Target, a DUF503 domain-containing protein from Syntrophomonadaceae, or one domain of it: MEVIIMYILYGSANIYLPYSSSLKDKRKIIQSIIARIRKRFNISIAEVEFNDLRQRGKLGFAAVAASYGEAELFLTSIKEVLDLHLDDIEITDFDYKILS

Starting minibinder, 94 residues long: QSEFEAFYEAFANKYSPDEAKDIIMAFFVGLIRAYEEEEDPEIKEELKQEIKAIAAALLKARKSYSATGKFSKEDLKELIKLMKKVFEKLAKNQ

Here is the predicted structure of the unmutated complex.
């Protein structure tokens, strides 16, 4: 029996966009965040709630890691991208788990 | 010609490899959210096993992705097959 050692990082970030005045404004910011994260480490990410609200979004994410340290790197990478957008967003909640 | 081969050919004809990757990634996030929300421990365990199967395939595909910036054709096809199987199982539970 082959045992595959893997860690699944998953979670969500709730965001508030105080200066977004339309769904188009929000979509531009959300797509920038998603695109940047998706390029970095094959992190699965999508807007999962509040799709019809111009000032709210919930980003769900998941990543498969070969080690706990790699899972932590993915988590750090997600937070770094969100931090790049702090002029445009406020992070109102950030939850994650690592499944093994 | 199997049912899956016909499905895969139509899917690959409609979606580029990058589009297919995005669809698979969104599906994986959605599946994990379903797992988190599931309260029935038997169904939750079943979802966990489906998540692990897709995760293992994603981990396997990552080696080719890291080397070329793309999933190999073989890895993409396996991921689509797993996604279809899981999707059909969830649809039947409705």
């Amino acid at each position: 029996m082959e045992v595959i050692i893997m860690y699944i990082l998953y979670g969500s970030a709730n965001i508030y966009l105080p200066y977004s005045s339309s769904l188009k404004d929000k979509r531009k910011i959300i797509q920038s965040i998603i695109a940047r994260i998706r390029k970095r480490f094959n992190i699965s990410i999508a807007e999962v709630e509040f799709n019809d609200l111009r000032q709210r979004g919930k980003l769900g994410f998941a990543a498969v890691a070969a080690s706990y340290g790699e899972a932590e790197l993915f988590l750090t990478s997600i937070k770094e991208v969100l931090d790049l957008h702090l002029d445009d967003i406020e992070i109102t909640d950030f939850d994650y788990k690592i499944l093994s | 010609q199997s049912e899956f081969e016909a499905f895969y050919e139509a899917f690959a004809n409609k979606y580029s490899p990058d589009e297919a990757k995005d669809i698979i990634m969104a599906f994986f996030v959605g599946l994990i959210r379903a797992y988190e929300e599931e309260e029935d421990p038997e169904i939750k365990e079943e979802l966990k096993q489906e998540i692990k199967a897709i995760a293992a395939a994603l981990l396997k595909a990552r080696k080719s992705y890291s080397a070329t910036g793309k999933f190999s054709k073989e890895d993409l096809k396996e991921l689509i097959k797993l996604m279809k199987k899981v999707f059909e199982k969830l649809a039947k539970n409705q």

The site lay mainly across the target's β-strands. It offered a nonpolar patch (Ile8, Tyr10, Phe61, Ala62, Val64 and Leu99, with Met6 on an adjoining loop), the small residues Ser44 and Gly60, and charges at Arg38, Glu49, Lys58 and Lys97. The binder met this surface with its second and third helices. Nothing was tested at the bench, and every structure and effect on binding described here was a model's prediction. Each mutant was made from, and compared with, the incumbent, meaning the best design up to that point.

## Mutant 1: p.Ile32Leu and p.Arg62Tyr

Binder Ile32, in the second helix, rested against target Tyr10, while binder Arg62, in the third, formed a salt bridge with target Glu70. The doubly edited binder was predicted to grip the target more tightly, and it became the incumbent.

Leu32 reached target Ile8 as well as Tyr10, and Tyr62 gave up the salt bridge to lie against target Asn42. Binder Tyr35 also came to touch target Leu99, and binder Glu36 packed against target Lys97. Broader packing probably outweighed the lost ion pair, although the credit could not be divided between the edits.

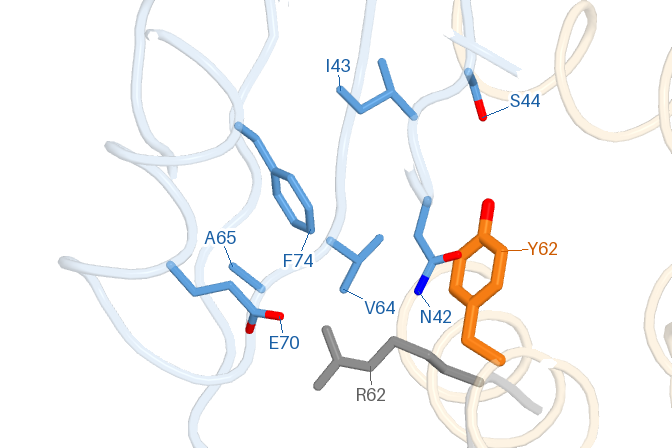
The p.Arg62Tyr edit near target Asn42, Val64 and Glu70, with the old side chain in gray, the new one in orange and target residues in blue. Only one of the repeated predictions is pictured each time, with dashes for its possible hydrogen bonds; the text follows the consensus of the predictions, so the two can differ.

## Mutant 2: p.Ala26Tyr and p.Ala55Ile

Binder Ala26 had no lasting contact with the target, whereas binder Ala55 nestled against target Met6, Ile8 and Val64. The computed verdict on the pair was greatly reduced binding.

The model could no longer place the binder with confidence. Both edits put bulk where only a methyl group had been, so crowding was a plausible cause, but either could have been responsible.

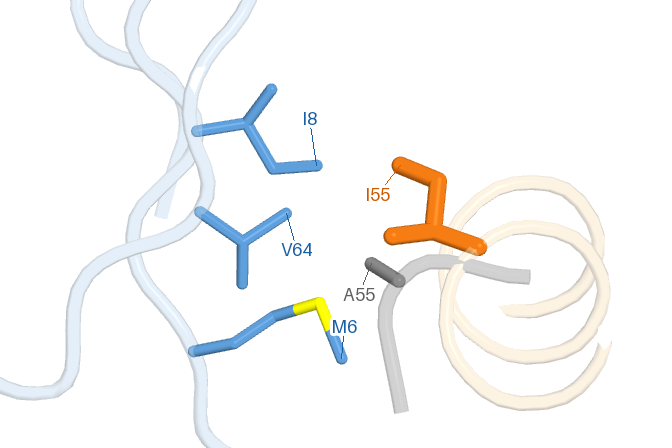
The p.Ala55Ile edit beside target Met6, Ile8 and Val64.

## Mutant 3: p.Met25His and p.Arg33Trp

Binder Met25 lay against target Ser44. Binder Arg33 ran along target Val48 and paired with Glu49, close to the like charge of Lys58. Predicted affinity after these edits was reduced.

His25 hydrogen-bonded to target Ser44, and Trp33 leaned on target Lys58 but lost the arginine's contacts with Val48 and Glu49. Binder Val29 gained target Ile45, while binder Glu36 stopped packing against target Lys97. The new hydrogen bond evidently did not pay for whatever the two rings cost.

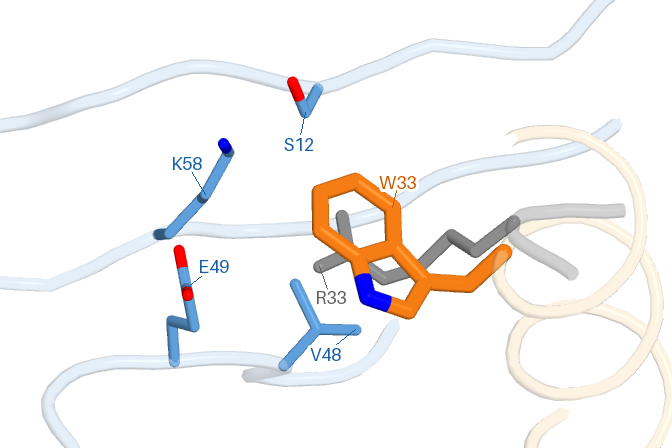
The p.Arg33Trp edit near target Val48, Glu49 and Lys58.

## Mutant 4: p.Tyr35Leu

The ring of binder Tyr35 touched target Leu99. In the model, the complex with the p.Tyr35Leu variant held together far less tightly than the incumbent's.

No dependable binding arrangement emerged. Leucine is thoroughly hydrophobic, so the position seemed to need something more specific, perhaps the reach and flat face of an aromatic ring.

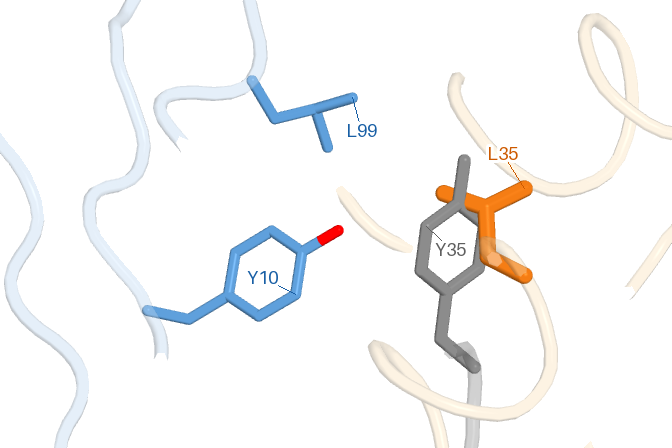
The p.Tyr35Leu edit beside target Tyr10 and Leu99.

## Mutant 5: p.Arg33Val

Here binder Arg33, the partner of target Val48 and Glu49, was replaced alone. The p.Arg33Val form was predicted to grip the target less tightly.

Val33 made no persistent contact. Removing the charge near target Lys58 might have offered some relief, but the short side chain apparently could not span the gap to the target. Valine's β-branching also suits helices poorly.

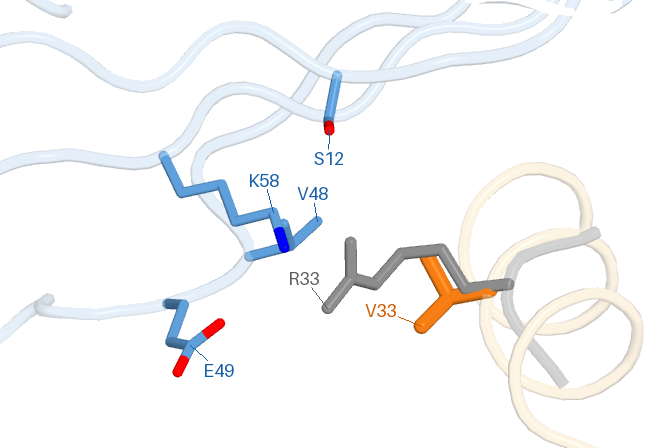
The p.Arg33Val edit opposite target Val48, Glu49 and Lys58.

## Mutant 6: p.Leu32Gln and p.Lys52Pro

Binder Leu32 sat on target Ile8 and Tyr10, and binder Lys52 lay against target Met6. The modelled verdict was sharply reduced binding.

The binder's position became uncertain. Glutamine brought a polar amide to a nonpolar patch, and proline, which lacks a backbone NH, could have distorted the third helix. Either might have sufficed.

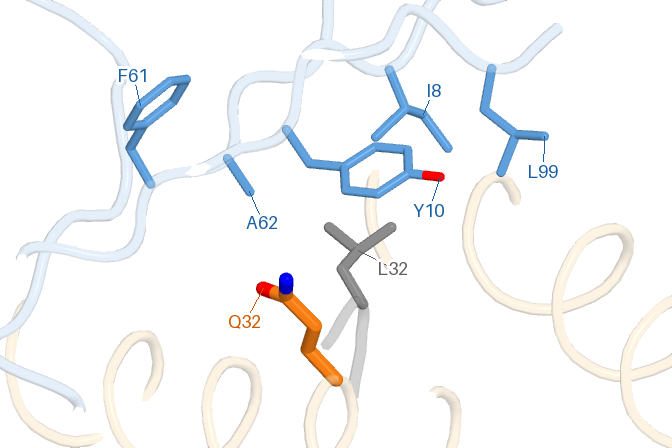
The p.Leu32Gln edit, laid onto the earlier design's pose, near target Ile8, Tyr10 and Leu99.

## Mutant 7: p.Arg33Pro and p.Tyr65Gln

Binder Arg33 engaged target Val48 and Glu49, while binder Tyr65 only grazed target Asn42. Affinity after the two edits was computed to fall.

Gln65 formed a hydrogen bond with target Asn42, but Pro33 had no stable partner, and binder Leu32 slipped away from target Ile8. Proline may have disturbed the helix around its neighbor, though the effect of Gln65 could not be separated out.

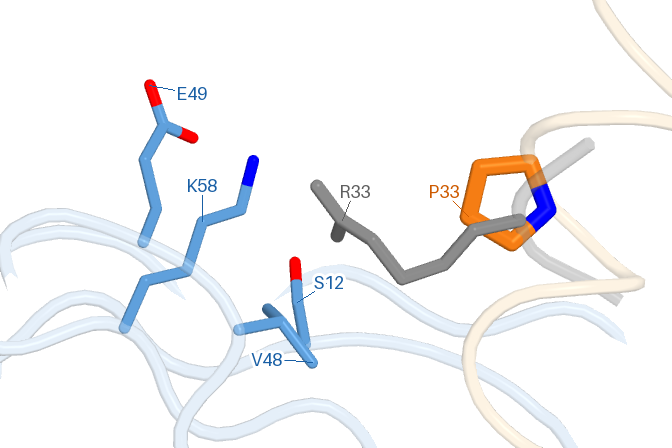
The p.Arg33Pro edit opposite target Val48, Glu49 and Lys58.

## Mutant 8: p.Leu32Val

This edit shortened binder Leu32, which bridged target Ile8 and Tyr10. The variant's complex was predicted to be looser than the incumbent's.

Val32 kept target Tyr10 but lost Ile8, and a new contact between binder Met25 and target Ile43 did not compensate. The starting isoleucine had also missed Ile8, suggesting that leucine's branch, set farther from the backbone, filled this space better.

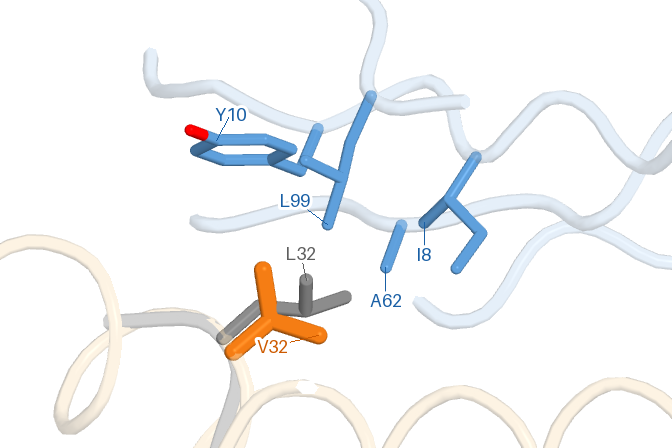
The p.Leu32Val edit beside target Ile8 and Tyr10.

## Mutant 9: p.Ala26Leu

Binder Ala26, which made no consistent contact with the target, was now enlarged on its own. The p.Ala26Leu form was expected to grip the target much less tightly.

Leu26 did reach target Val48, so the contacts alone did not explain the loss. Together with the earlier mutant carrying tyrosine here, the result suggested that there was little room, and that a larger residue hindered the helix from seating.

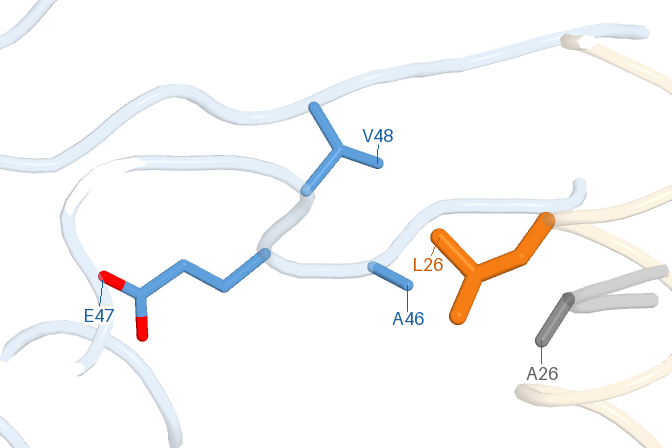
The p.Ala26Leu edit near target Ala46, Glu47 and Val48.

## Mutant 10: p.Tyr35Phe

This edit removed the hydroxyl from binder Tyr35, the neighbor of target Leu99. The predicted verdict was essentially unchanged binding, and the incumbent kept its tyrosine.

Phe35 touched target Leu99 just as before. Set beside the leucine variant, this implied that the ring mattered and the hydroxyl contributed little.

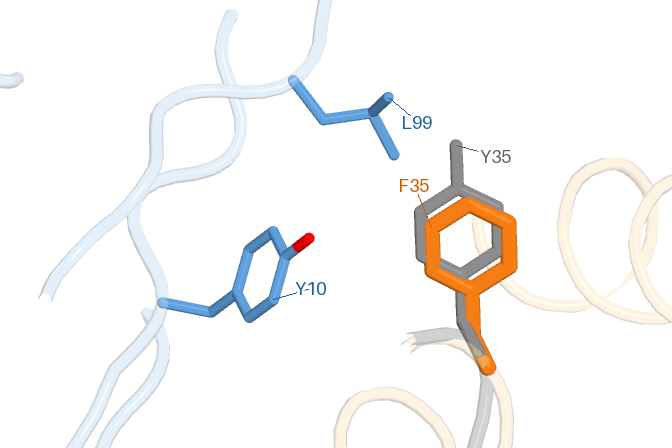
The p.Tyr35Phe edit beside target Tyr10 and Leu99.

## Mutant 11: p.Leu32Trp

Binder Leu32, lying on target Ile8 and Tyr10, was exchanged for the largest side chain. Modelled affinity after p.Leu32Trp dropped steeply.

The model found no convincing placement for the binder. The indole was probably too large for the space that valine had underfilled, pointing to a narrow tolerance for size.

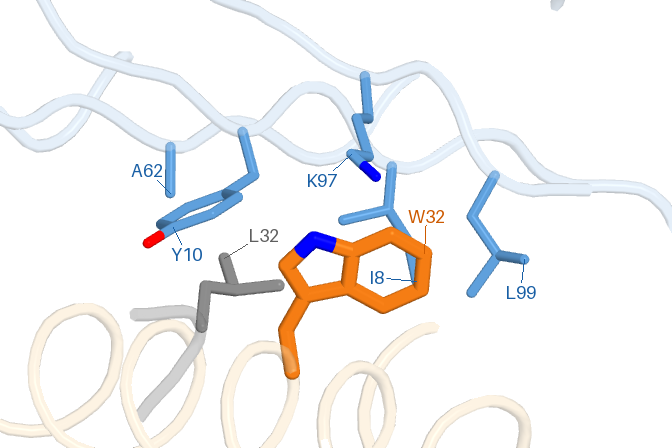
The p.Leu32Trp edit among target Ile8, Tyr10, Ala62 and Leu99.

## Mutant 12: p.Lys48Glu and p.Leu59Met

In the third helix, binder Lys48 touched target Leu99 and binder Leu59 touched target Val64. The variant's complex was computed to be tighter than the incumbent's, and both edits were carried forward.

Glu48 kept the contact with target Leu99 and gained no salt bridge. Met59 retained target Val64 and extended to Met6. Its longer, flexible chain offered a plausible explanation, but the charge reversal at binder position 48 could also have contributed.

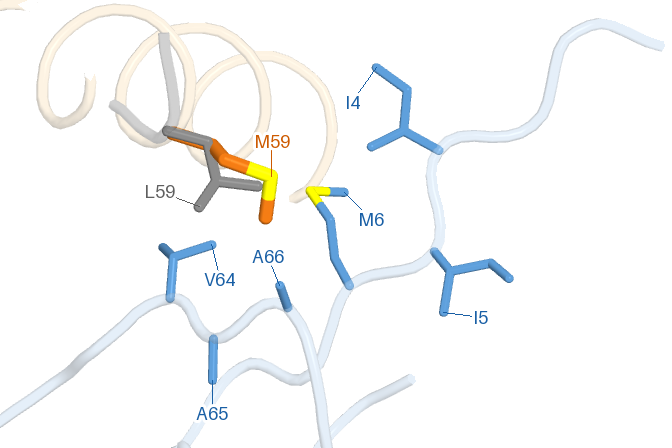
The p.Leu59Met edit near target Met6, Val64 and Ala66.

## Mutant 13: p.Val29Gln and p.Ser66Glu

Binder Val29 fitted against target Ser44, Gly60 and Phe61, and binder Ser66 brushed target Asn42. This form of the binder was predicted to hold the target less tightly.

Gln29 kept target Phe61 and hydrogen-bonded to Ser44 and the backbone of Gly60, while Glu66 approached the like charge of target Glu70. Binder Phe28 and Met59 gained target Ile8 and Ala66, respectively, and binder Arg33 drew away from target Lys58, but binder Asp22 lost its salt bridge to target Arg38. That loss, the new repulsion or the cost of stripping water from an amide could each have outweighed the gains.

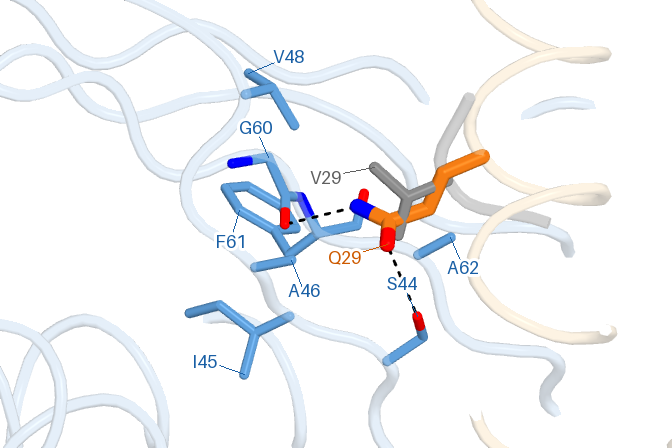
The p.Val29Gln edit beside target Ser44, Gly60 and Phe61.

## Mutant 14: p.Glu36Asp

Binder Glu36 hydrogen-bonded to target Tyr10, formed a salt bridge with target Lys97 and packed against both. The computed verdict on p.Glu36Asp was improved binding, making this mutant the incumbent.

Asp36 made the same contacts, which left the gain unexplained. A shorter chain may have held the carboxylate in place with less flexibility to surrender on binding.

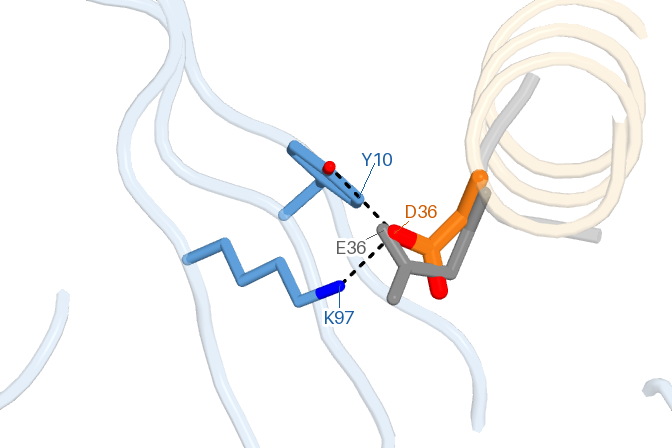
The p.Glu36Asp edit beside target Tyr10 and Lys97.

## Mutant 15: p.Tyr62Met

Binder Tyr62 lay against target Asn42. Predicted affinity after p.Tyr62Met was lower, so the tyrosine stayed.

Met62 still touched target Asn42, and no change of partner accounted for the decline. A rigid, flat ring may have covered the asparagine's amide better than a slender chain could.

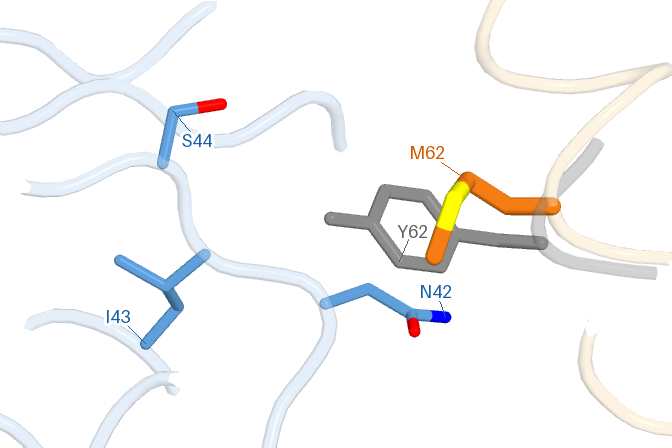
The p.Tyr62Met edit near target Asn42, Ile43 and Ser44.

## Mutant 16: p.Met25Gly

In the incumbent, binder Met25 pressed against target Arg38 and Ser44. The complex with the p.Met25Gly variant was modelled as tighter, and the edit was kept.

Gly25 made only glancing contact with target Ser44. Since glycine generally destabilizes helices and contact was lost, the gain was not readily explained. Removing the side chain may have let the helix settle closer, a reading consistent with the weaker prediction for the mutant containing His25.

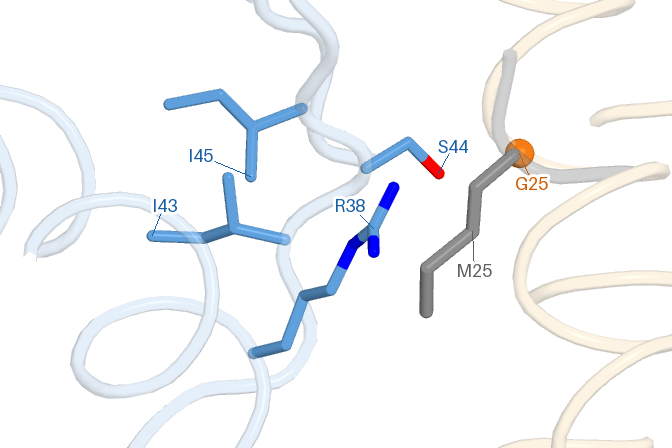
The p.Met25Gly edit near target Arg38 and Ser44.

## Mutant 17: p.Arg33Met and p.Asp36Glu

Binder Arg33 engaged target Val48 and Glu49 near Lys58, and binder Asp36 held target Tyr10 and Lys97. The edited form was predicted to grip the target about as tightly, and the incumbent stood.

Met33 traded the arginine's partners for target Gly11, while Glu36 preserved the aspartate's contacts. Binder Lys21 and Tyr62 picked up target Phe41, and binder Tyr35 reached target Tyr10. Because glutamate at position 36 had earlier been less favorable, methionine may have offset a small loss. The salt bridge to target Glu49 thus appeared dispensable when a long, helix-friendly side chain found other packing.

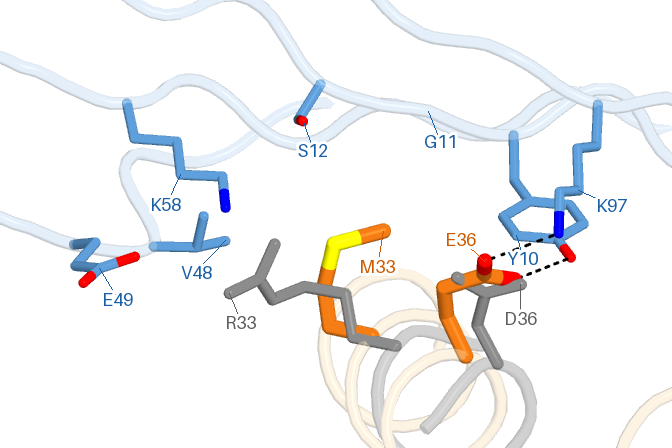
The p.Arg33Met and p.Asp36Glu edits near target Tyr10, Gly11, Glu49 and Lys97.

## The final design

The best design overall was mutant 16, carrying p.Met25Gly, p.Ile32Leu, p.Glu36Asp, p.Lys48Glu, p.Leu59Met and p.Arg62Tyr. It was predicted to bind far better than the starting design, with a confidently modelled interface.

Final sequence: QSEFEAFYEAFANKYSPDEAKDIIGAFFVGLLRAYDEEEDPEIKEELEQEIKAIAAALMKAYKSYSATGKFSKEDLKELIKLMKKVFEKLAKNQ

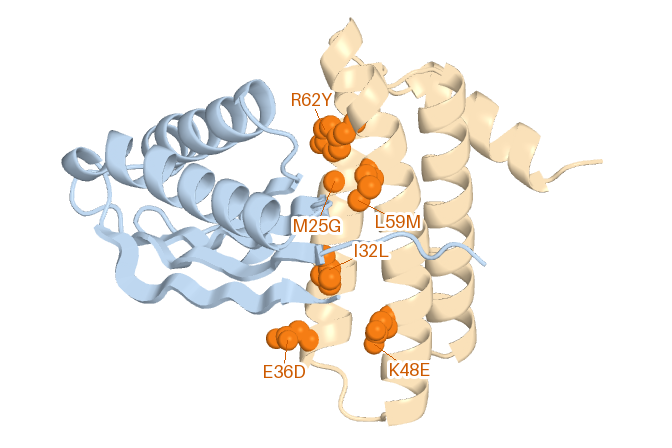
The final complex, with the target in pale blue, the binder in pale orange and side chains that differ from the start as orange spheres.

## What the target wanted

The predictions favored a closely fitted nonpolar center. Binder Phe28, Leu32, Ala55 and Met59 together covered target Met6, Ile8, Tyr10, Ala62 and Val64, while binder Val29 lay on target Ser44, Gly60 and Phe61. Leucine was the preferred fit at binder position 32. Position 35 called for an aromatic ring against target Leu99, and tyrosine surpassed methionine at position 62, against target Asn42.

Around that center, the models preferred a short acid at binder position 36 for target Tyr10 and Lys97, and retained binder Asp22 opposite target Arg38. Position 33 accepted arginine or, apparently, methionine, but not valine. Small residues were favored at binder positions 25 and 26.

The clearest things to avoid were bulk at binder positions 26 and 32 and loss of the ring at 35. On the less certain evidence of paired edits, the predictions also disfavored helical prolines, polar replacements at 29 and 32, a larger residue at 55 and an acid near target Glu70. Added hydrogen bonds were no guarantee of tighter predicted binding, which seemed to depend more on side chains fitting the space available.